User: How can an antibody grip a site that mixes greasy side chains with glutamates and exposed backbone? The target is the Vibrio type II secretion pilot lipoprotein GspS-beta: MTSLTRYTLLSLIAVFLFGCSGNTDKQRQIEAIAQHRATTLSNSLPIEHGPLTIMQAKAVGNSVQLMMIYNGEAASSAQQLLEGSIRYYCNNSEVKANLVHGVIYNIKLRSPRGKLLAERVITENSCAKKAE
The starting Fv is: VH: QVQLVQSGAEVKKPGSSVKVSCKASGGTFSVYFVSWVRQAPGQGLEYLGWILYIIDLAKYNEKFKGRVTITADKSTSTAYMELSSLRSEDTAVYYCARIDIFLLVATLDEYWGQGTMVTVSS VL: DVVMTQSPLSLPVTLGQPASISCRSSQSLVSSFGNISLYWFQQRPGQSPRRLIYKASVRDSGVPDRFSGSGSGTDFTLKISRVEAEDVGVYYCMQNIGQQSTFGQGTKLEIK

Predicted starting complex, target first:
Amino acid sequence: MTSLTRYTLLSLIAVFLFGCSGNTDKQRQIEAIAQHRATTLSNSLPIEHGPLTIMQAKAVGNSVQLMMIYNGEAASSAQQLLEGSIRYYCNNSEVKANLVHGVIYNIKLRSPRGKLLAERVITENSCAKKAE
Amino acid sequence: QVQLVQSGAEVKKPGSSVKVSCKASGGTFSVYFVSWVRQAPGQGLEYLGWILYIIDLAKYNEKFKGRVTITADKSTSTAYMELSSLRSEDTAVYYCARIDIFLLVATLDEYWGQGTMVTVSS
Amino acid sequence: DVVMTQSPLSLPVTLGQPASISCRSSQSLVSSFGNISLYWFQQRPGQSPRRLIYKASVRDSGVPDRFSGSGSGTDFTLKISRVEAEDVGVYYCMQNIGQQSTFGQGTKLEIK
Repeated sequence: MTSLTRYTLLSLIAVFLFGCSGNTDKQRQIEAIAQHRATTLSNSLPIEHGPLTIMQAKAVGNSVQLMMIYNGEAASSAQQLLEGSIRYYCNNSEVKANLVHGVIYNIKLRSPRGKLLAERVITENSCAKKAE
Repeated sequence: QVQLVQSGAEVKKPGSSVKVSCKASGGTFSVYFVSWVRQAPGQGLEYLGWILYIIDLAKYNEKFKGRVTITADKSTSTAYMELSSLRSEDTAVYYCARIDIFLLVATLDEYWGQGTMVTVSS
Repeated sequence: DVVMTQSPLSLPVTLGQPASISCRSSQSLVSSFGNISLYWFQQRPGQSPRRLIYKASVRDSGVPDRFSGSGSGTDFTLKISRVEAEDVGVYYCMQNIGQQSTFGQGTKLEIK
């Protein structure tokens, strides 16, 4: 074993790690944004008004996951509540910037006993609609 | 910065109805409530009810159930409170308050209208 | 219904001195999710109410830090560390644990 062979092997490992970092660095950046967003949201939670509670925010990969409780009548309206709100979020500058960077949001709306009433994943494509 | 502008003062006879409007301008919102609160002269605040406007779900203070109706017109960003079978003790200033819940930024903003004086007299 | 009881109902305070307002509820205001559904409002003379505090202790945006809220369960307090002339008005606690709000009777704060 020669010292050149050792340096060549170490250089290949270093180059390989840096060469792979293009996708890995971008992926890691997106996950860091999601984690920061989830932490920031968690500092304000829970938030409760009327039948609605925002309980938890956490990051899972590229996703900011929000768990909400809906304690109101007409559980079938839970999906309408989530769908009706999407356009407003697409116009929020912080949410839009995160979506453009590749972060996604996943909102889960549950009953107080834990039954999933509605779920909505929000991506940049969720905001890609009609030109006005 | 949401601004809420209510309809003008009203003088009503007992037994009639009143419908107070609350129009929002400014701001961008996803989920919000409009609550109605009244204040008789020299008295404290009394809650009437609320509407969760996206799904048209309204809830009322039991004291007023059957007499109060709260609605919203999404196309004009206007909420309404109608109180029927008016009595002299319904004389009060009626306020609307809007509570915005921004789900993805976890904030709870609150805005108040200027109030609407409703006088019930024979 | 949840009854909210404030004391005192009248609170004359010397300018620059602290003020303290108590609010008691007939049942716990801690939700099953750990949220505290207690709010404090200020109504200056001739004005609409303004929310000062939510979640018993969280100040709203633009509320001076001389205002603080504390308490849990059934006993809550609003404190003003140094009363200013602009603080004159009526203060209300409010609960929202059952999706229907009730207010305390109000505490009228005056400069003596």

Advisor: It must cover nonpolar surface while satisfying the polar groups it buries. All structures and binding outcomes here are computed, not measured. Numbering is sequential along each chain, and residues without a heavy-chain or light-chain label are the target's.

User: Where does heavy-chain A106Q + light-chain N35R land relative to the parent, our best design so far?

Advisor: Far below it in predicted binding. Heavy-chain Gln106 meets Ser44, and light-chain Arg35 replaces a hydrogen bond to Glu48 with a salt bridge. However, heavy-chain Leu104 loses Ile107, suggesting that added bulk unseats CDR-H3.

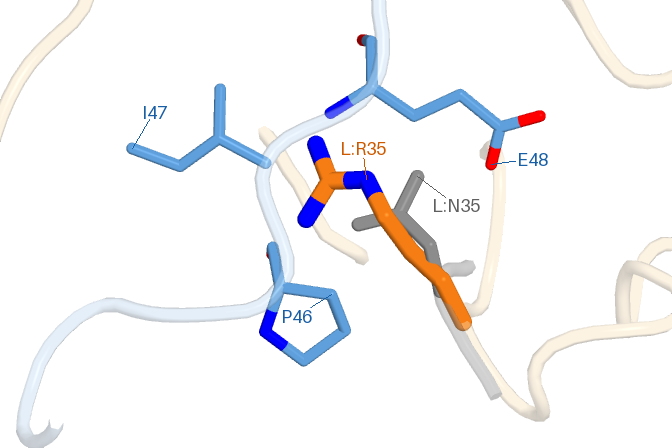
Light-chain N35R by Pro46, Ile47 and Glu48, with the old side chain gray, the new orange and the target blue. Dashes in these pictures mark polar contacts in a single prediction; the discussion ignores those that don't recur across predictions.

User: Is heavy-chain F33Y + Y53L harmful or helpful?

Advisor: Harmful, the predictions say. Heavy-chain residue 33 gives up His49, Pro51 and Leu52 for Gly50, perhaps to accommodate its hydroxyl. Heavy-chain residue 53 makes no lasting contact either way.

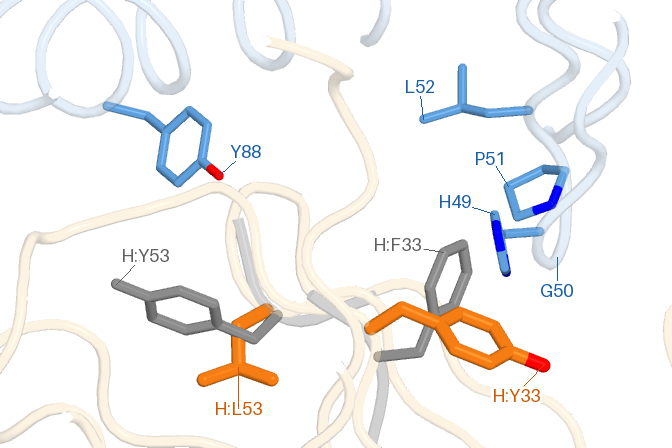
Heavy-chain F33Y + Y53L, with His49, Gly50, Pro51 and Leu52.

User: Is heavy-chain I55Y + light-chain F33I a downgrade?

Advisor: Yes, a large predicted one. Heavy-chain Tyr55 gains a hydrogen bond to the Ala78 backbone but leaves Gln80. Light-chain Ile33 keeps Met55 and finds Pro46 but loses Thr53 and Ile69, which a flat ring may span better.

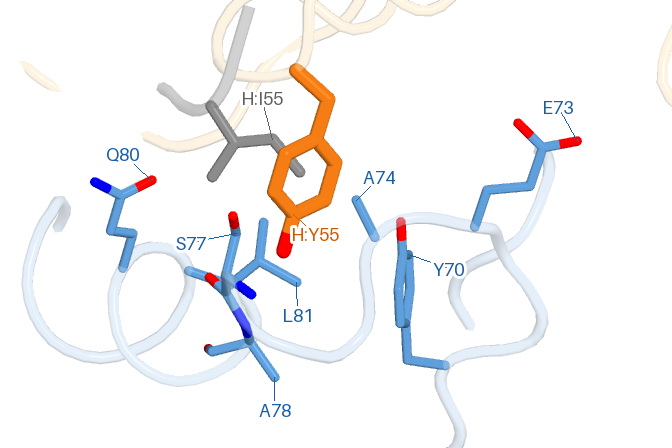
Heavy-chain I55Y among Tyr70, Ala78, Gln80 and Leu81.

User: Would heavy-chain S30G + F102K bind better or worse?

Advisor: Better, as modelled, so it becomes the parent. Heavy-chain residue 30 releases Tyr88, while heavy-chain Lys102 settles against it, replacing a phenylalanine that only grazed Ile54. Lysine's long chain plausibly suits the aromatic face, though either swap could be responsible.

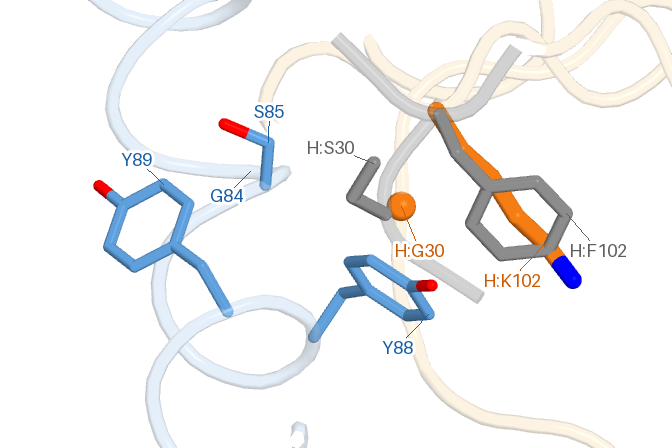
Heavy-chain S30G + F102K around Gly84, Ser85 and Tyr88.

User: Which way does light-chain N96Q + Q99F shift affinity?

Advisor: Neither way, by prediction, and the parent stays. Light-chain Gln96 preserves the hydrogen bond to His49. Light-chain Phe99 still covers Gly50 and Pro51 but drops a bond to the Asn71 backbone, which may be dispensable.

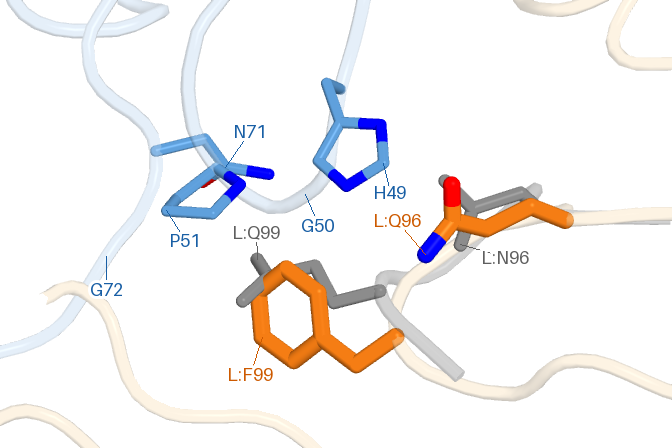
Light-chain N96Q + Q99F beside His49, Gly50, Pro51 and Asn71.

User: Suppose we add heavy-chain F29G + I101F. Gain, loss or no real change?

Advisor: A computed gain, and both carry forward. Heavy-chain Phe101 keeps His49, Leu52 and Ile54 and adds Ile47 and Glu48, probably covering these strands more fully. Heavy-chain residue 29 only skims the target before and after.

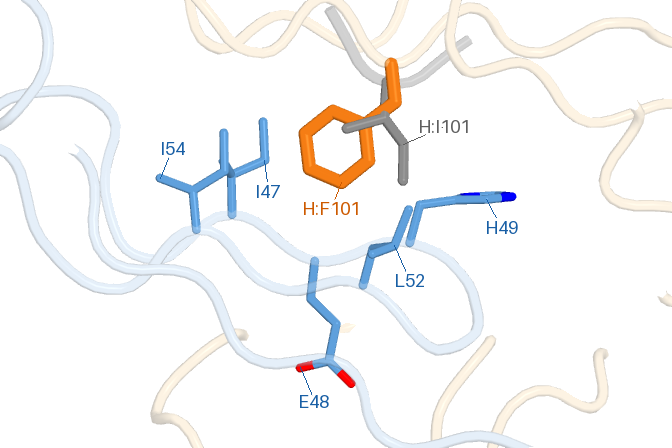
Heavy-chain I101F against Ile47, Glu48, His49, Leu52 and Ile54.

User: Where does heavy-chain F101N + light-chain F33N land?

Advisor: Far below the parent, by prediction. Gone are the heavy-chain ring on His49, Leu52 and Ile54 and the light-chain ring on Thr53, Met55 and Ile69. Small amides probably cannot replace that packing, but the variant's placement is too uncertain to describe contacts.

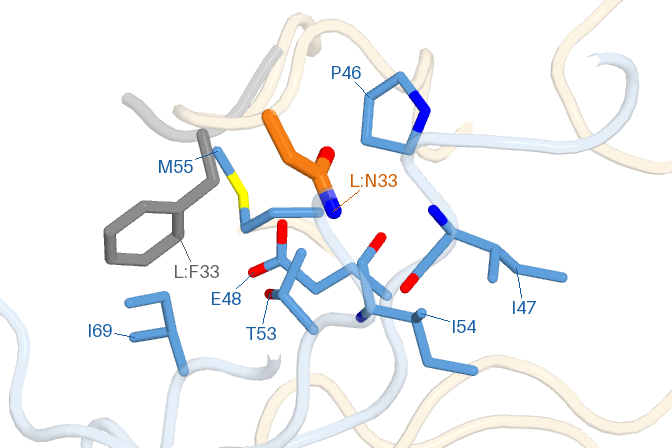
Light-chain F33N overlaid on the parent's pose, near Thr53, Met55 and Ile69.

User: Does heavy-chain I54R + light-chain N35K help or harm?

Advisor: It is expected to harm binding. Heavy-chain Arg54 keeps Leu81 and Gly84 but loses Gln80. Light-chain Lys35 abandons Ile47 and Glu48 for Pro46, so a positive charge does not guarantee pairing with a nearby glutamate.

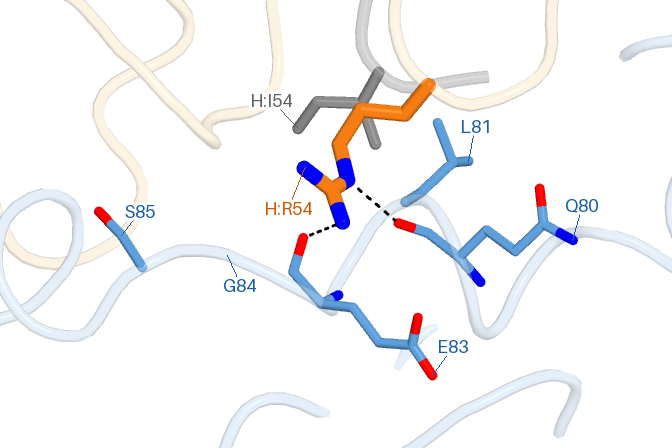
Heavy-chain I54R alongside Gln80, Leu81 and Gly84.

User: Should heavy-chain G30A + F33L count as a downgrade?

Advisor: Yes, in modelled binding. Heavy-chain Ala30 picks up Tyr88, but heavy-chain Leu33 holds only His49, losing Gly50 and Pro51. Hydrophobicity without the ring's shape seems insufficient.

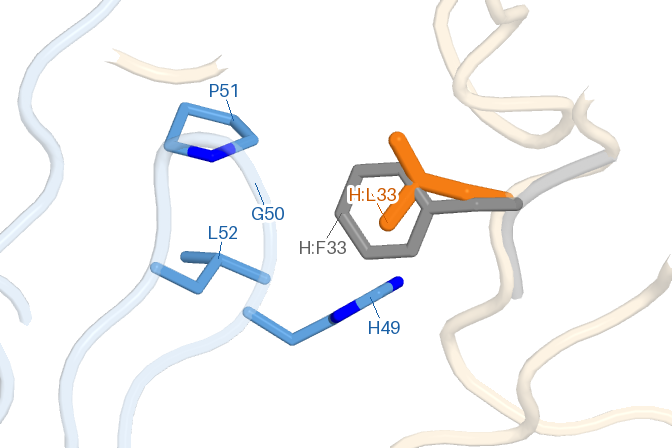
Heavy-chain F33L facing His49, Gly50 and Pro51.

User: Would heavy-chain G29F + I54Q + L57E bind better or worse?

Advisor: About the same, as computed, so the parent stands. Heavy-chain Gln54 loses packing on Gln80, Leu81 and Gly84. Heavy-chain Glu57 may compensate, hydrogen-bonding to Tyr70 and the Glu73 backbone where leucine simply rested on Glu73. Heavy-chain Phe29 remains peripheral.

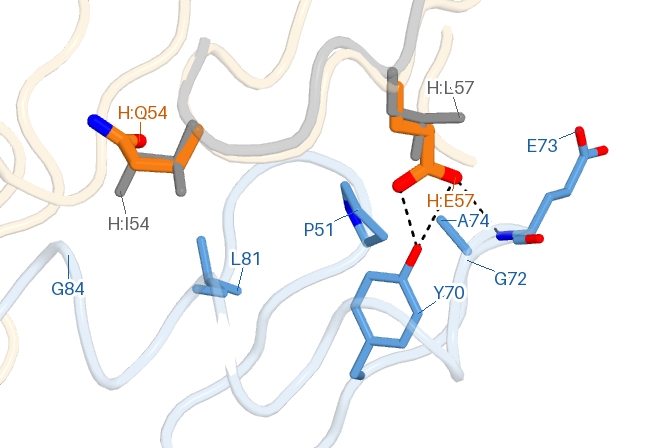
Heavy-chain I54Q + L57E, with Tyr70, Glu73, Leu81 and Gly84.

User: In which direction does heavy-chain V31I + L103I + V105F move affinity?

Advisor: Upward, by prediction, making this the parent. Heavy-chain Ile31 extends from Leu81 to Leu52 and Ser85. Heavy-chain Ile103 trades packing on Ile54 and Tyr89 for Ile107, keeping Met68. Heavy-chain Phe105 lies against Tyr89, Asn92 and Val95, where valine hardly reached the target. Fuller nonpolar packing probably helps, though no swap is isolated.

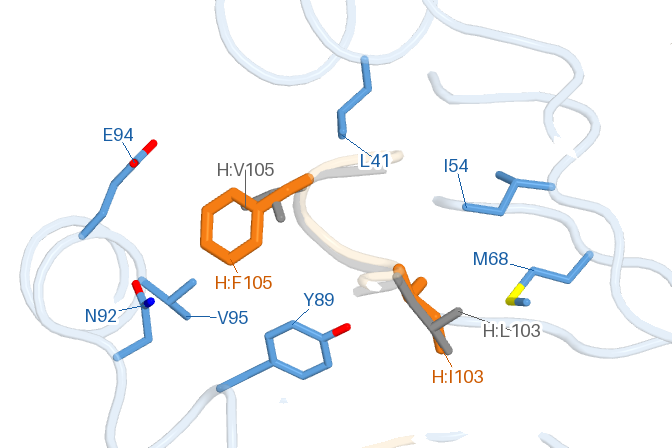
Heavy-chain L103I + V105F among Met68, Tyr89, Asn92 and Val95.

User: Say we introduce heavy-chain I54V + I103T + A106R. Gain, loss or neither?

Advisor: A large predicted loss. Heavy-chain Val54 loses Gly84. Heavy-chain Thr103 hydrogen-bonds to Tyr89 but leaves Ile107, bringing a hydroxyl into greasy surroundings. Heavy-chain Arg106 engages Ser44 and, like glutamine earlier, may crowd a spot that suits alanine.

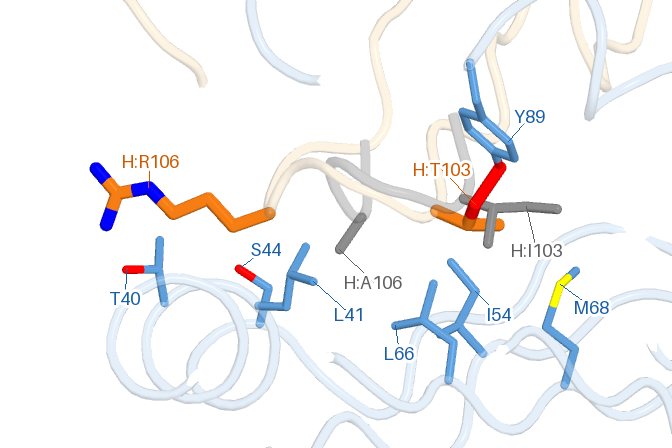
Heavy-chain I103T + A106R near Ser44, Ile54, Met68 and Tyr89.

User: Where does heavy-chain F105A + light-chain N35D stand against the parent?

Advisor: Below it in computed binding. Heavy-chain Ala105 gives up Tyr89, Asn92 and Val95. Light-chain Asp35 retains the bond to the Glu48 backbone but puts a negative charge near that glutamate, probably causing repulsion.

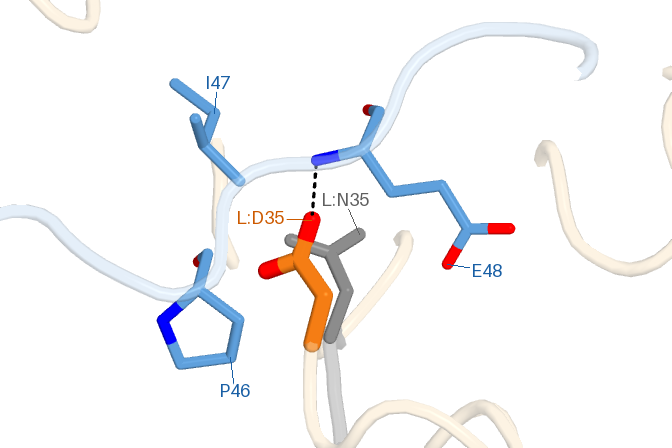
Light-chain N35D beside Pro46, Ile47 and Glu48.

User: Is heavy-chain L52R + F101Q + I103V helpful or harmful?

Advisor: Very harmful, by prediction. In the parent, heavy-chain Leu52 touches Leu81, heavy-chain Phe101 covers His49, Leu52, Ile54 and Met68, and heavy-chain Ile103 reaches Ile107. Charged, polar or shorter replacements plausibly undermine this packing, but no reliable arrangement emerges to show how.

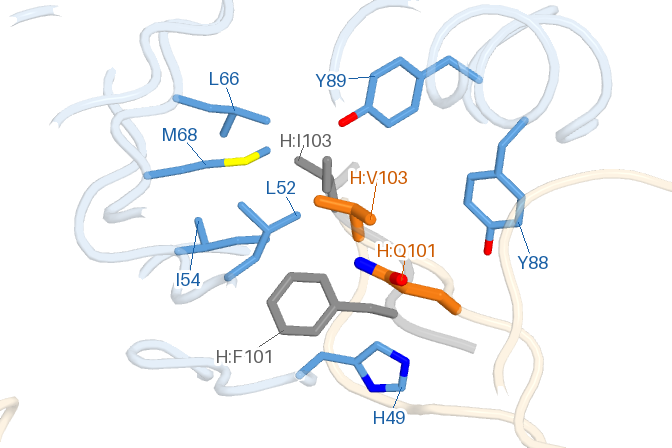
Heavy-chain F101Q + I103V, with His49, Leu52, Ile54 and Met68.

User: Would heavy-chain F101I + F105T be a step down?

Advisor: Yes, predicted affinity falls. Heavy-chain Ile101 keeps Leu52 and Ile54 but loses His49 and Met68, while heavy-chain Thr105 leaves Tyr89 and merely brushes Asn92 and Val95. This agrees with the rounds that introduced those rings.

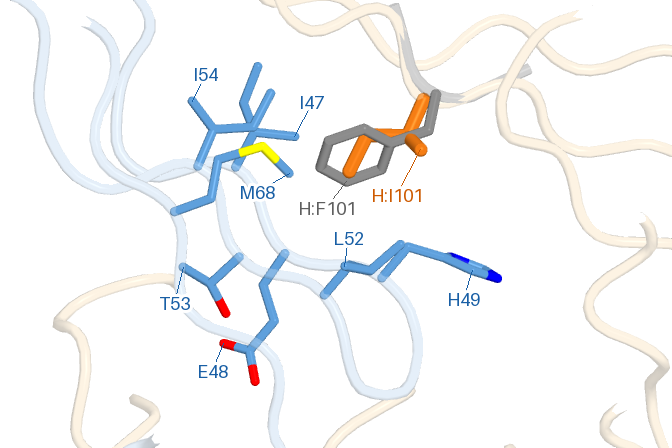
Heavy-chain F101I by His49, Leu52, Ile54 and Met68.

User: Does heavy-chain I55V + F101Q + light-chain Q99N bind better or worse?

Advisor: Far worse, as modelled. Heavy-chain Gln101 hydrogen-bonds to the Ile47 and Leu52 backbones but loses His49 and Met68. Heavy-chain Val55 loses Gln80, and light-chain Asn99 drops the Asn71 bond and scarcely reaches Gly50 and Pro51. The new bonds apparently cannot repay the lost packing.

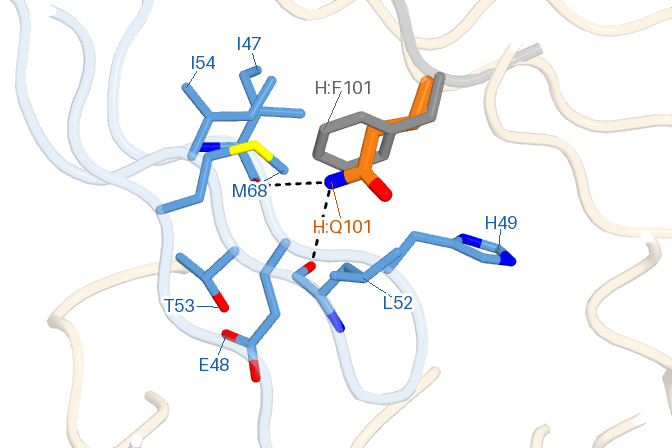
Heavy-chain F101Q amid Ile47, His49, Leu52 and Met68.

User: Which design comes out best?

Advisor: The one carrying heavy-chain F29G + S30G + V31I + I101F + F102K + L103I + V105F. It is predicted to bind far better than the start, with a confidently modelled interface: VH: QVQLVQSGAEVKKPGSSVKVSCKASGGTGGIYFVSWVRQAPGQGLEYLGWILYIIDLAKYNEKFKGRVTITADKSTSTAYMELSSLRSEDTAVYYCARIDFKILFATLDEYWGQGTMVTVSS VL: DVVMTQSPLSLPVTLGQPASISCRSSQSLVSSFGNISLYWFQQRPGQSPRRLIYKASVRDSGVPDRFSGSGSGTDFTLKISRVEAEDVGVYYCMQNIGQQSTFGQGTKLEIK

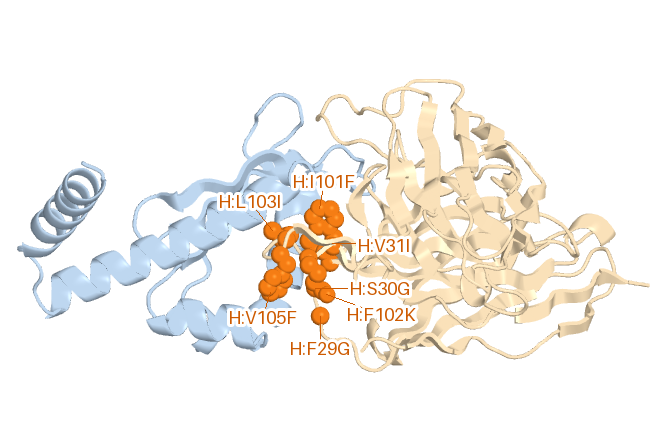
The final complex, with the target pale blue, the binder pale orange and changed side chains as orange spheres.

User: What does this target want from a binder?

Advisor: The predictions favor a largely hydrophobic CDR-H3: heavy-chain Phe101 over His49, Leu52, Ile54 and Met68, aliphatic heavy-chain Ile103 and Leu104 reaching Ile107 with their backbones bonded to Tyr89, and heavy-chain Phe105 on Tyr89 and Val95. Heavy-chain Lys102 adds packing and a hydrogen bond at Tyr88.

Around that loop, they favor phenylalanine at position 33 of both chains, isoleucines at heavy-chain 31, 54 and 55 around Leu81, and neutral light-chain Asn35 at Glu48.

They disfavor polar side chains at heavy-chain 101 and 103, small ones at heavy-chain 105, long ones at heavy-chain 106, and either charge at light-chain 35. Because the swaps come in groups, each preference is an inference, but designs that trade ring packing for new hydrogen bonds fare poorly in these predictions.